Biochemist: What surface does this minibinder cover on its target, the EKC/KEOPS complex subunit CGI121 from Palpitomonas bilix?

The target sequence is: MDTKFEFENFPKYTAMVALFNRVENCSELKEALRNGTLDVALIDPTLVGGSFHVHCAINKAIAAMSSGTMKTRSGHAEVLYALSGSRSIKEAFDRFGARNDSPALLAVLLSTSCSSWSDVLSLVRGDTVPLDHIGALRSKEQILEFFKICSREVAADGNIENAIVSRIACRDV

The 69-residue starting design is: MPGLTKEEKEAFKEAMKKVKEEMEPEDDQELNILALRYFSKVIPLKKVPFRILKFAKEIFKEIKEEVNQ

Predicted complex (target, then binder):
Amino acid sequence: MDTKFEFENFPKYTAMVALFNRVENCSELKEALRNGTLDVALIDPTLVGGSFHVHCAINKAIAAMSSGTMKTRSGHAEVLYALSGSRSIKEAFDRFGARNDSPALLAVLLSTSCSSWSDVLSLVRGDTVPLDHIGALRSKEQILEFFKICSREVAADGNIENAIVSRIACRDV
Amino acid sequence: MPGLTKEEKEAFKEAMKKVKEEMEPEDDQELNILALRYFSKVIPLKKVPFRILKFAKEIFKEIKEEVNQ
């Protein structure tokens, strides 16, 4: 259910990732983020392409942390920024951040956080589901629109996660 | 190119060449995105090339310099 991500080029860093469905308390969780009692990335999975997308976004956020080039105020905010492939931080938070009424939730906890993984798991009221369940929770139509994935690109290989990850990798080139 | 084998570097250069010649990208951003997608077909999807994600900026800079020489 929950998954530990490791990063070949950043061996000091790990991340814990879990996917929840039938979430009942996103508004309570967002308040905990706002008031500083919880430090975790809480992501609405609608625009998330899959576990590869998530892994690559965390890797990019860690690279920014390690090199002192973050554009956001925290590693978890940087994960949201990286997920979007956008140069607009506001757009990243608006489109990938959990909403008060989100029925599904992807949680990402960096090893640098002061919050514990057990605290994150105990606070979420919902069902932990396998990470590959992202495919059932995402909207392919909204992903294609948001990332501006064009028809010739889809015709080339049809791999939506590759299209997303290419945008993440090239954002700051 | 940091973190890439000789074979991987040549595959990436060939991907850039193919995209420039065959797909007529509208700008550098589209060129870079399409080239990386072509290159990623050479690297198995089950193996995430974290070095490429870390070094994307340097990889594209090096290729641009070779083209401009």

Structural biologist: It covers a mostly helical surface, running from the target's charged Arg152, Glu153 and Asp157, past Ser166, to the more hydrophobic Ala169, Cys170 and Val173, with an adjoining patch around Cys56. Binder helices 2 and 3 supply most of the contacts. Every structure and outcome here is a computed prediction, untested by experiment.

Biochemist: Each round starts from the best design so far, the incumbent. How do E24D, N32I and K57Y fare?

Structural biologist: The variant ranks worse. In the incumbent, Glu24 in a loop grazes the target's Arg152, Asn32 in helix 2 meets Cys170, and Lys57 in helix 3 meets Val173. Greasier side chains might seem to suit those last two partners, but the variant cannot be placed reliably, so the contacts offer no explanation.

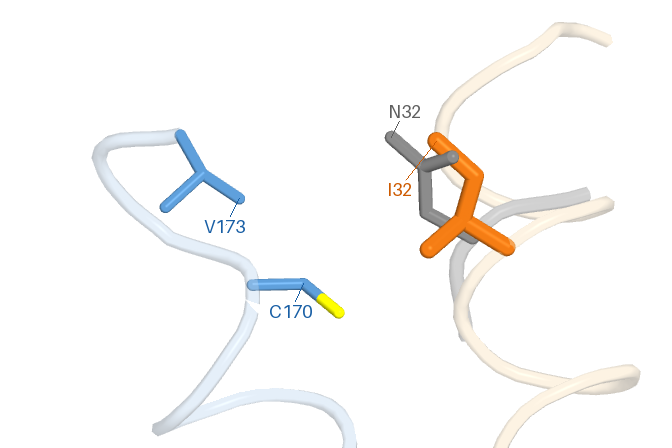
N32I is shown near Cys170 and Val173, with the old side chain gray, the new one orange and target residues blue. Throughout, dashed lines are the polar contacts of just the one model drawn; the text counts only contacts that most of the models share.

Biochemist: What about K41W with L53V?

Structural biologist: That pair comes out behind in the prediction, with no dependable placement. Lys41 in helix 2 hydrogen-bonds to the target's Ala156 backbone and lies against Asp157, while Leu53 in helix 3 rests on Cys56, Asn59 and Ala169. Losing a positive charge beside an acid could hurt, as could valine's shorter reach.

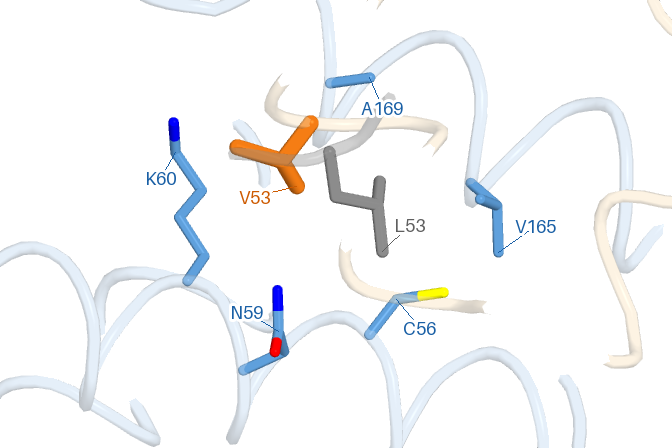
L53V is shown with the target's Cys56, Asn59 and Ala169.

Biochemist: And Q29R with L45H?

Structural biologist: They give a poorer predicted binder. Gln29 in helix 2 hydrogen-bonds to the target's Cys170 backbone, and Leu45 in helix 3 leans on Asn162. Arginine may disturb that bond, or histidine may fit less snugly than leucine, but the variant's position is too uncertain to tell.

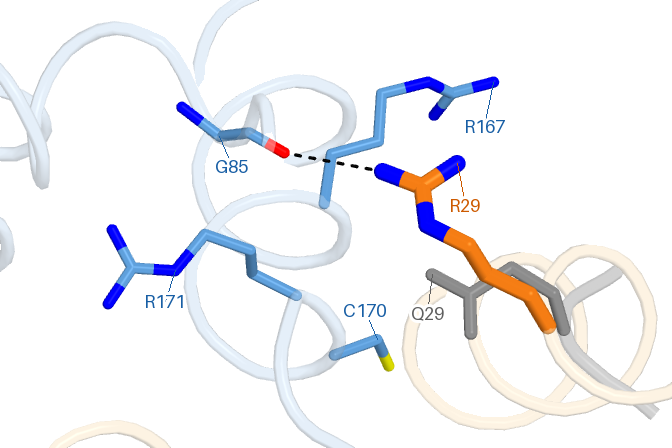
Q29R appears beside the target's Arg167, Cys170 and Arg171.

Biochemist: What do R37T and L53M do?

Structural biologist: The design ranks better and becomes the incumbent, carrying both forward. In helix 2, Arg37 forms salt bridges with the target's Glu153 and Asp157; Thr37 gives these up and hydrogen-bonds to Glu153 and Ser166. Met53 keeps the target's Cys56 and Ala169 and trades Asn59 for Ile168. A compact polar residue may let the helix settle while flexible methionine fits a hydrophobic patch, though neither change can be credited alone.

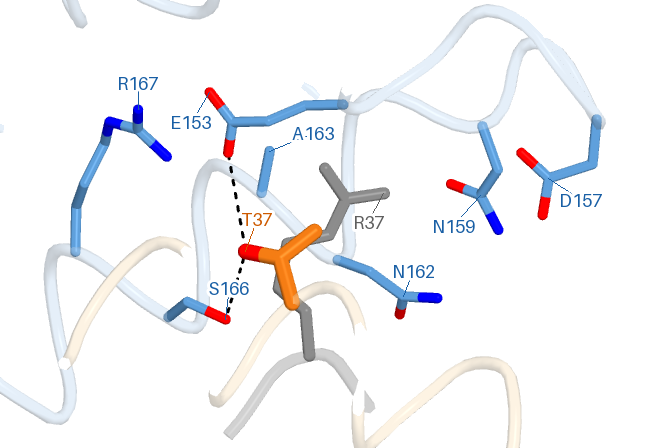
R37T is shown among the target's Glu153, Asp157, Ala163 and Ser166.

Biochemist: How about N32E, I33S and F50E?

Structural biologist: They rank far worse, leaving no credible binding arrangement. In the incumbent, Asn32 skims the target's Cys170, Ile33 covers Arg167 and Cys170, and Phe50 in helix 3 now rests on Asn9. Replacing two hydrophobic side chains with polar ones plausibly removes useful packing.

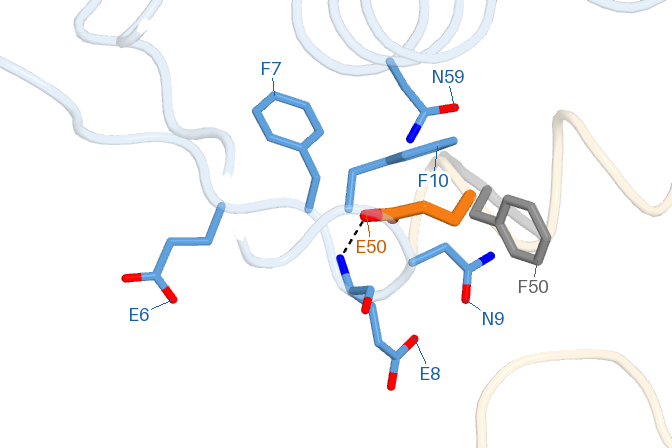
F50E is shown near the target's Glu8, Asn9 and Asn59.

Biochemist: What happens with I33D and F60M?

Structural biologist: These are expected to reduce affinity greatly, and the complex is no longer well defined. Ile33 and helix 3's Phe60 share the target's Cys170, with Phe60 also reaching Val173. A short, charged aspartate probably covers that patch poorly, and losing the aromatic ring may add to the cost.

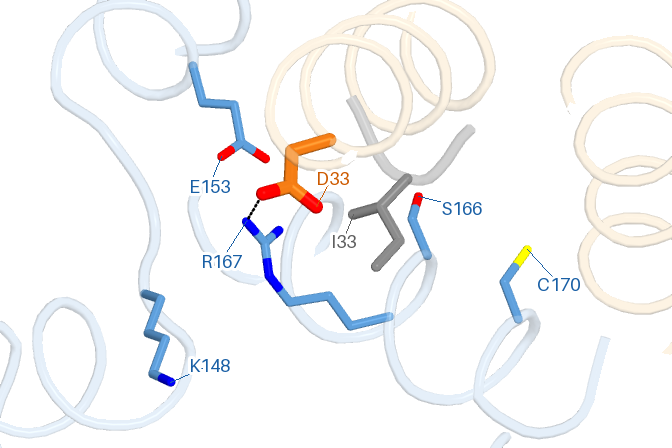
I33D appears with the target's Ser166, Arg167 and Cys170.

Biochemist: And L36I with K57Y?

Structural biologist: The variant falls far behind in the prediction and has no reliable orientation. Leu36 in helix 2 lies against the target's Ser166, and Lys57 against Val173. Isoleucine branches closer to the backbone, which might spoil a close fit, but the tyrosine could equally be responsible.

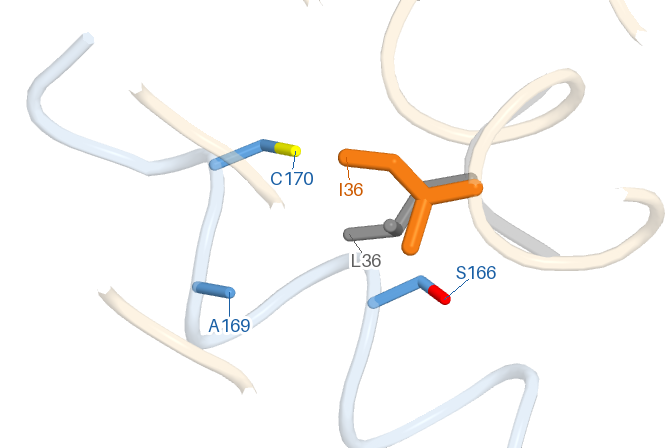
L36I is shown beside the target's Ser166, Ala169 and Cys170.

Biochemist: Where do I33E and T37S land?

Structural biologist: They rank worse. Glu33 still lies on the target's Arg167 and Cys170, so a charge can be accommodated there. Ser37 keeps the hydrogen bond to Glu153 but loses threonine's side-chain bond to Ser166 and its contact with Ala163. Threonine's methyl group may help both packing and hydroxyl orientation, although the two changes are not separated.

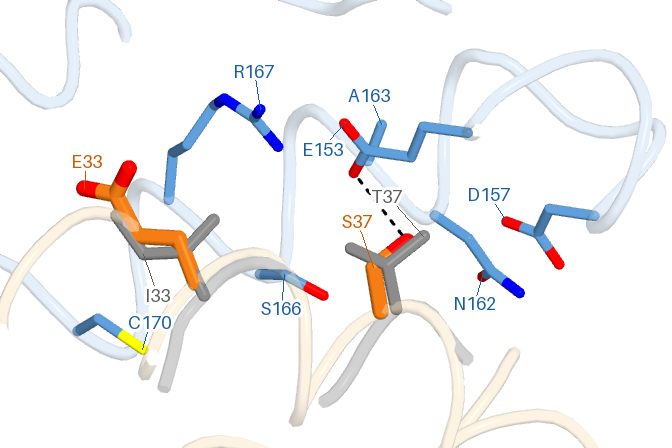
T37S and I33E are shown with the target's Glu153, Ser166, Arg167 and Cys170.

Biochemist: What of I33P, F50I and F60R?

Structural biologist: That is a much poorer predicted binder, with no trustworthy placement. Proline may distort helix 2 where Ile33 meets the target's Cys170, and arginine puts a charge where Phe60 covers Cys170 and Val173. Ile50 also lacks the ring that rests on the target's Asn9.

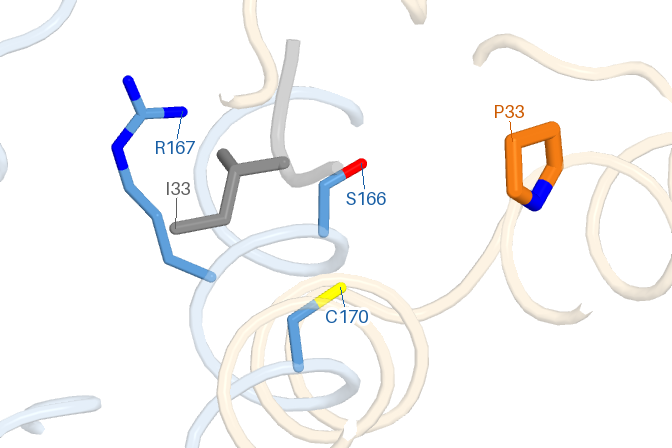
I33P, overlaid on the earlier design's pose, is shown near the target's Ser166, Arg167 and Cys170.

Biochemist: How does a round with K47L and K57F go?

Structural biologist: It comes out behind in the prediction. Leu47 in helix 3 only brushes the target's Phe52, as the lysine does, and Phe57 makes less contact with Val173 than Lys57. The added hydrophobic surface seems to find little to bury itself against.

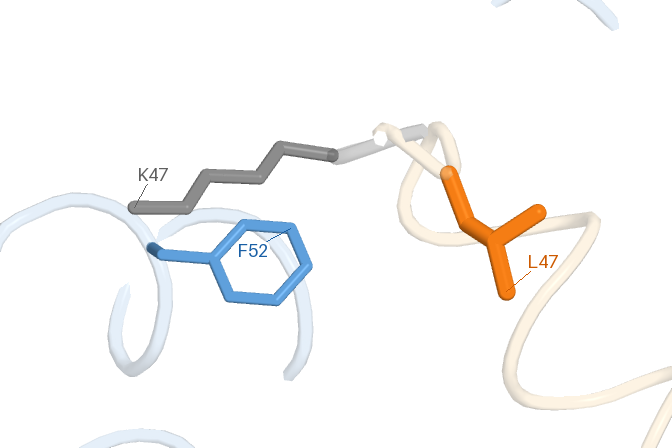
K47L appears beside the target's Phe52.

Biochemist: And Y38H with F50M?

Structural biologist: The ranking is about level, so the incumbent stays. Tyr38 in helix 2 grazes the target's Arg152, whereas His38 has no consistent partner. Met50 lies on the target's His55, Cys56 and Asn59 instead of Asn9. Meanwhile, binder Pro49 loses His55 and Cys56, and binder Ile52 loses Val165, so gains and losses may cancel.

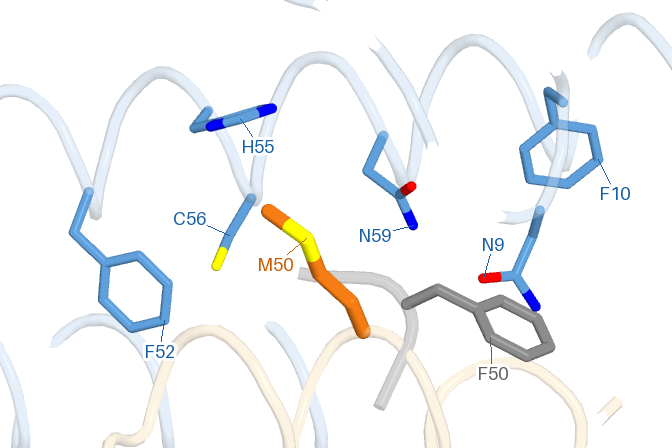
F50M is shown with the target's Asn9, His55, Cys56 and Asn59.

Biochemist: What comes of Q29E, L36I and K41L?

Structural biologist: A large drop in affinity is expected, and the binding geometry is unresolved. Gln29 and Lys41 hydrogen-bond to the target backbone at Cys170 and Glu153, and neither replacement side chain would normally donate such a bond. L36I again alters the residue facing the target's Ser166, but again it comes with other changes.

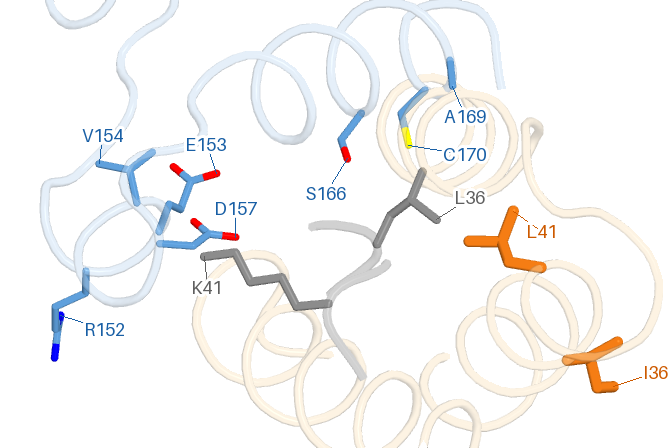
L36I and K41L, overlaid on the earlier design's pose, appear with the target's Glu153, Asp157 and Ser166.

Biochemist: How do M23L, T37L and I63V compare?

Structural biologist: They rank far worse, without a convincing placement. Met23 in helix 1 rests on the target's Arg152, while Ile63 in helix 3 has no lasting target contact. Leu37 is a plausible cause, being bulkier than threonine and lacking the hydroxyl that bonds to the target's Glu153 and Ser166.

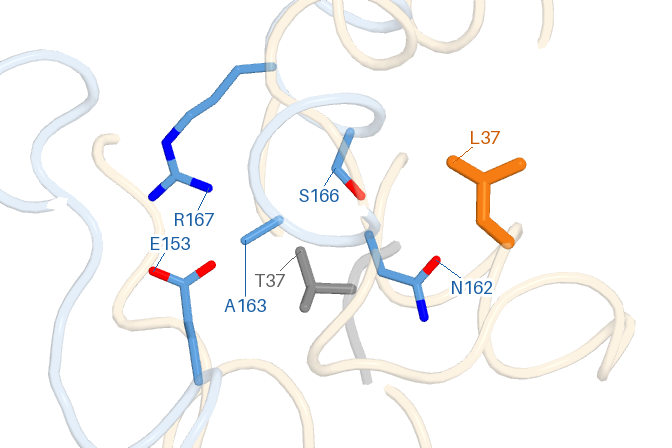
T37L, superimposed on the earlier design's pose, is shown with the target's Glu153, Ala163 and Ser166.

Biochemist: And M23S, Q29L and T37V?

Structural biologist: This set also finishes far behind in the prediction, its position uncertain. Valine is about threonine's size, which hints that the hydroxyl facing the target's Ser166 matters. However, Leu29 cannot keep glutamine's bond to Cys170, and Ser23 offers less surface to Arg152, so the cause remains open.

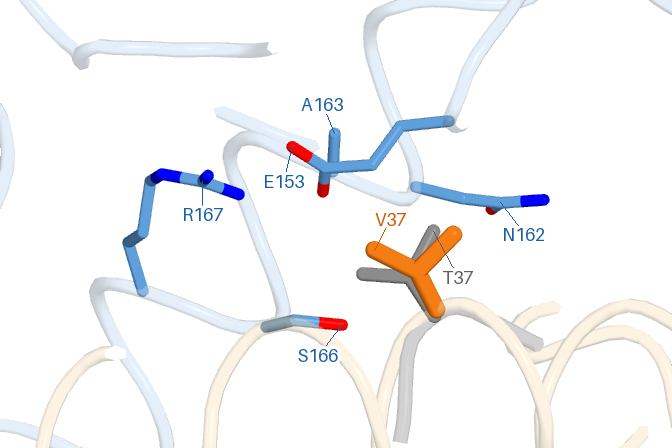
T37V, overlaid on the earlier design's pose, appears near the target's Glu153, Ala163 and Ser166.

Biochemist: What about K41D, P49K and M53V?

Structural biologist: Together they make a poorer predicted binder. Asp41 loses lysine's bond to the target's Glu153 backbone, perhaps repelled by nearby acids. In helix 3, Pro49 touches the target's Phe52, His55, Cys56 and Asn59, but Lys49 holds none of them. Val53 keeps Cys56 and picks up the target's Lys60 while losing Ile168 and Ala169. New contacts from binder Ser40 and Leu45 apparently do not compensate.

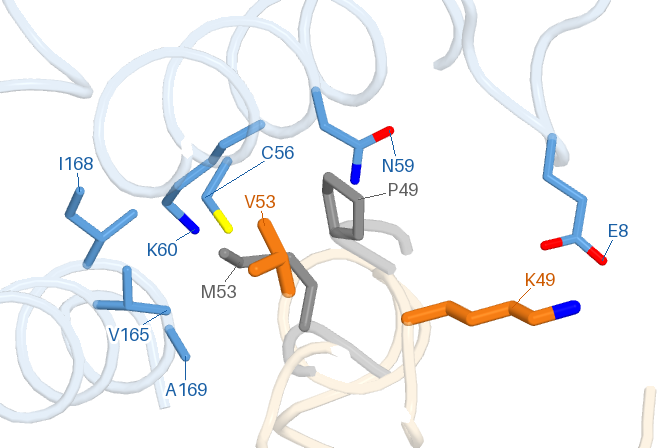
M53V and P49K are shown with the target's Cys56, Lys60, Ile168 and Ala169.

Biochemist: How do Q29S, T37L and F50L fare?

Structural biologist: They are expected to reduce affinity sharply. No clear arrangement emerges, so any reason rests on the old contacts. Serine may be too short to reach the target's Cys170 backbone, Leu37 removes the hydroxyl beside Ser166, and Leu50 removes the ring beside Asn9.

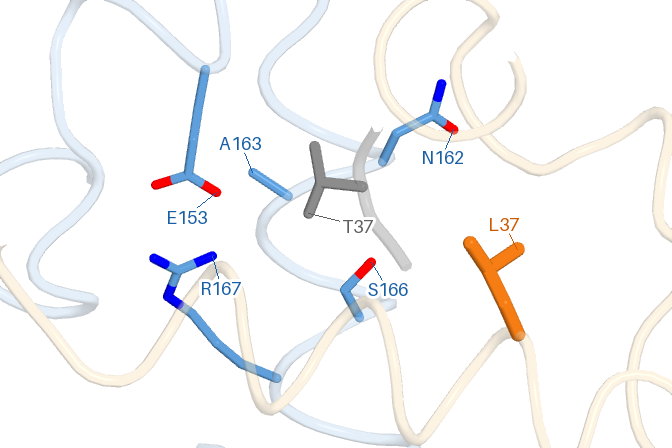
T37L, placed on the earlier design's pose, is shown among the target's Glu153, Asn162 and Ser166.

Biochemist: And L34M, L36R and F50K?

Structural biologist: The variant ranks far worse and cannot be positioned with confidence. The incumbent's Leu34, Leu36 and Phe50 lie against the target's Glu153, Ser166 and Asn9, respectively. Methionine is a mild substitution, so I suspect the two long, charged side chains at packing positions.

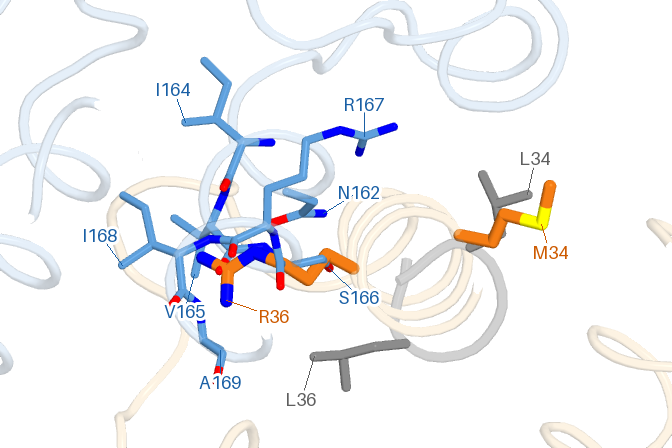
L36R and L34M, overlaid on the earlier design's pose, appear with the target's Val165, Ser166 and Ala169.

Biochemist: What do E24G, K47E and P49I do?

Structural biologist: They come out far ahead in the prediction, and all three enter the incumbent. Like proline, Ile49 touches the target's Phe52 and Cys56, but it exchanges His55 and Asn59 for Val165, a good hydrophobic match. Neither Gly24 nor Glu47 has a stable target contact, though they could contribute through loop flexibility or charge. Elsewhere, binder Asn32 regains Cys170, and Tyr38 and Ser40 gain hydrogen bonds to the target's Arg152 backbone and Asn162. Thr37 loses its bond to Glu153, and binder Ile52 leaves Val165. The interface seems to resettle broadly, so Ile49 cannot take sole credit.

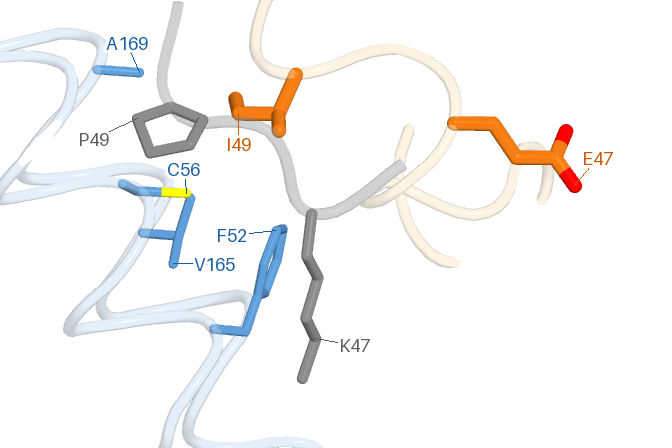
P49I and K47E are shown with the target's Phe52, Cys56 and Val165, with the earlier binder overlaid on the variant's pose.

Biochemist: Which design is best overall?

Structural biologist: The one carrying E24G, R37T, K47E, P49I and L53M, which ranks far better than the start and has a confidently predicted interface.

Its sequence is: MPGLTKEEKEAFKEAMKKVKEEMGPEDDQELNILALTYFSKVIPLKEVIFRIMKFAKEIFKEIKEEVNQ

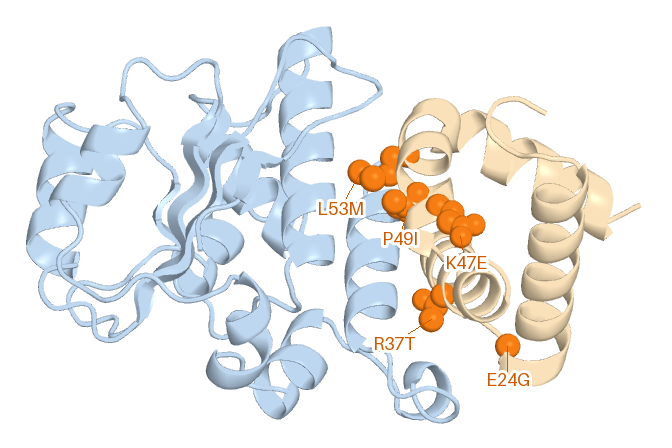
The whole final complex shows the target in pale blue, the binder in pale orange and side chains that differ from the start as orange spheres.

Biochemist: So what does this target want from a binder?

Structural biologist: Changes always come in groups here, so preferences at single positions are inferences. The predictions favor hydrophobic cover at two places: binder Ile33 and Phe60 around the target's Cys170, and binder Ile49 and Met53 across the target's Phe52, Cys56, Val165 and Ala169. Binder position 50 suits phenylalanine, with methionine apparently tolerated.

Along helix 2, they favor Leu36 and a small, hydroxyl-bearing Thr37 against the target's Ser166, flanked by Gln29 and Lys41 as hydrogen-bond donors to the target backbone. In the final design, Lys41 also forms a salt bridge with the target's Asp157.

They disfavor designs with polar residues or proline at binder position 33, purely hydrophobic residues at 37, or charges at 36, 49, 50 and 60. Hydrophobicity is not favored everywhere, either: every design that replaces binder Lys57 with an aromatic residue ranks worse.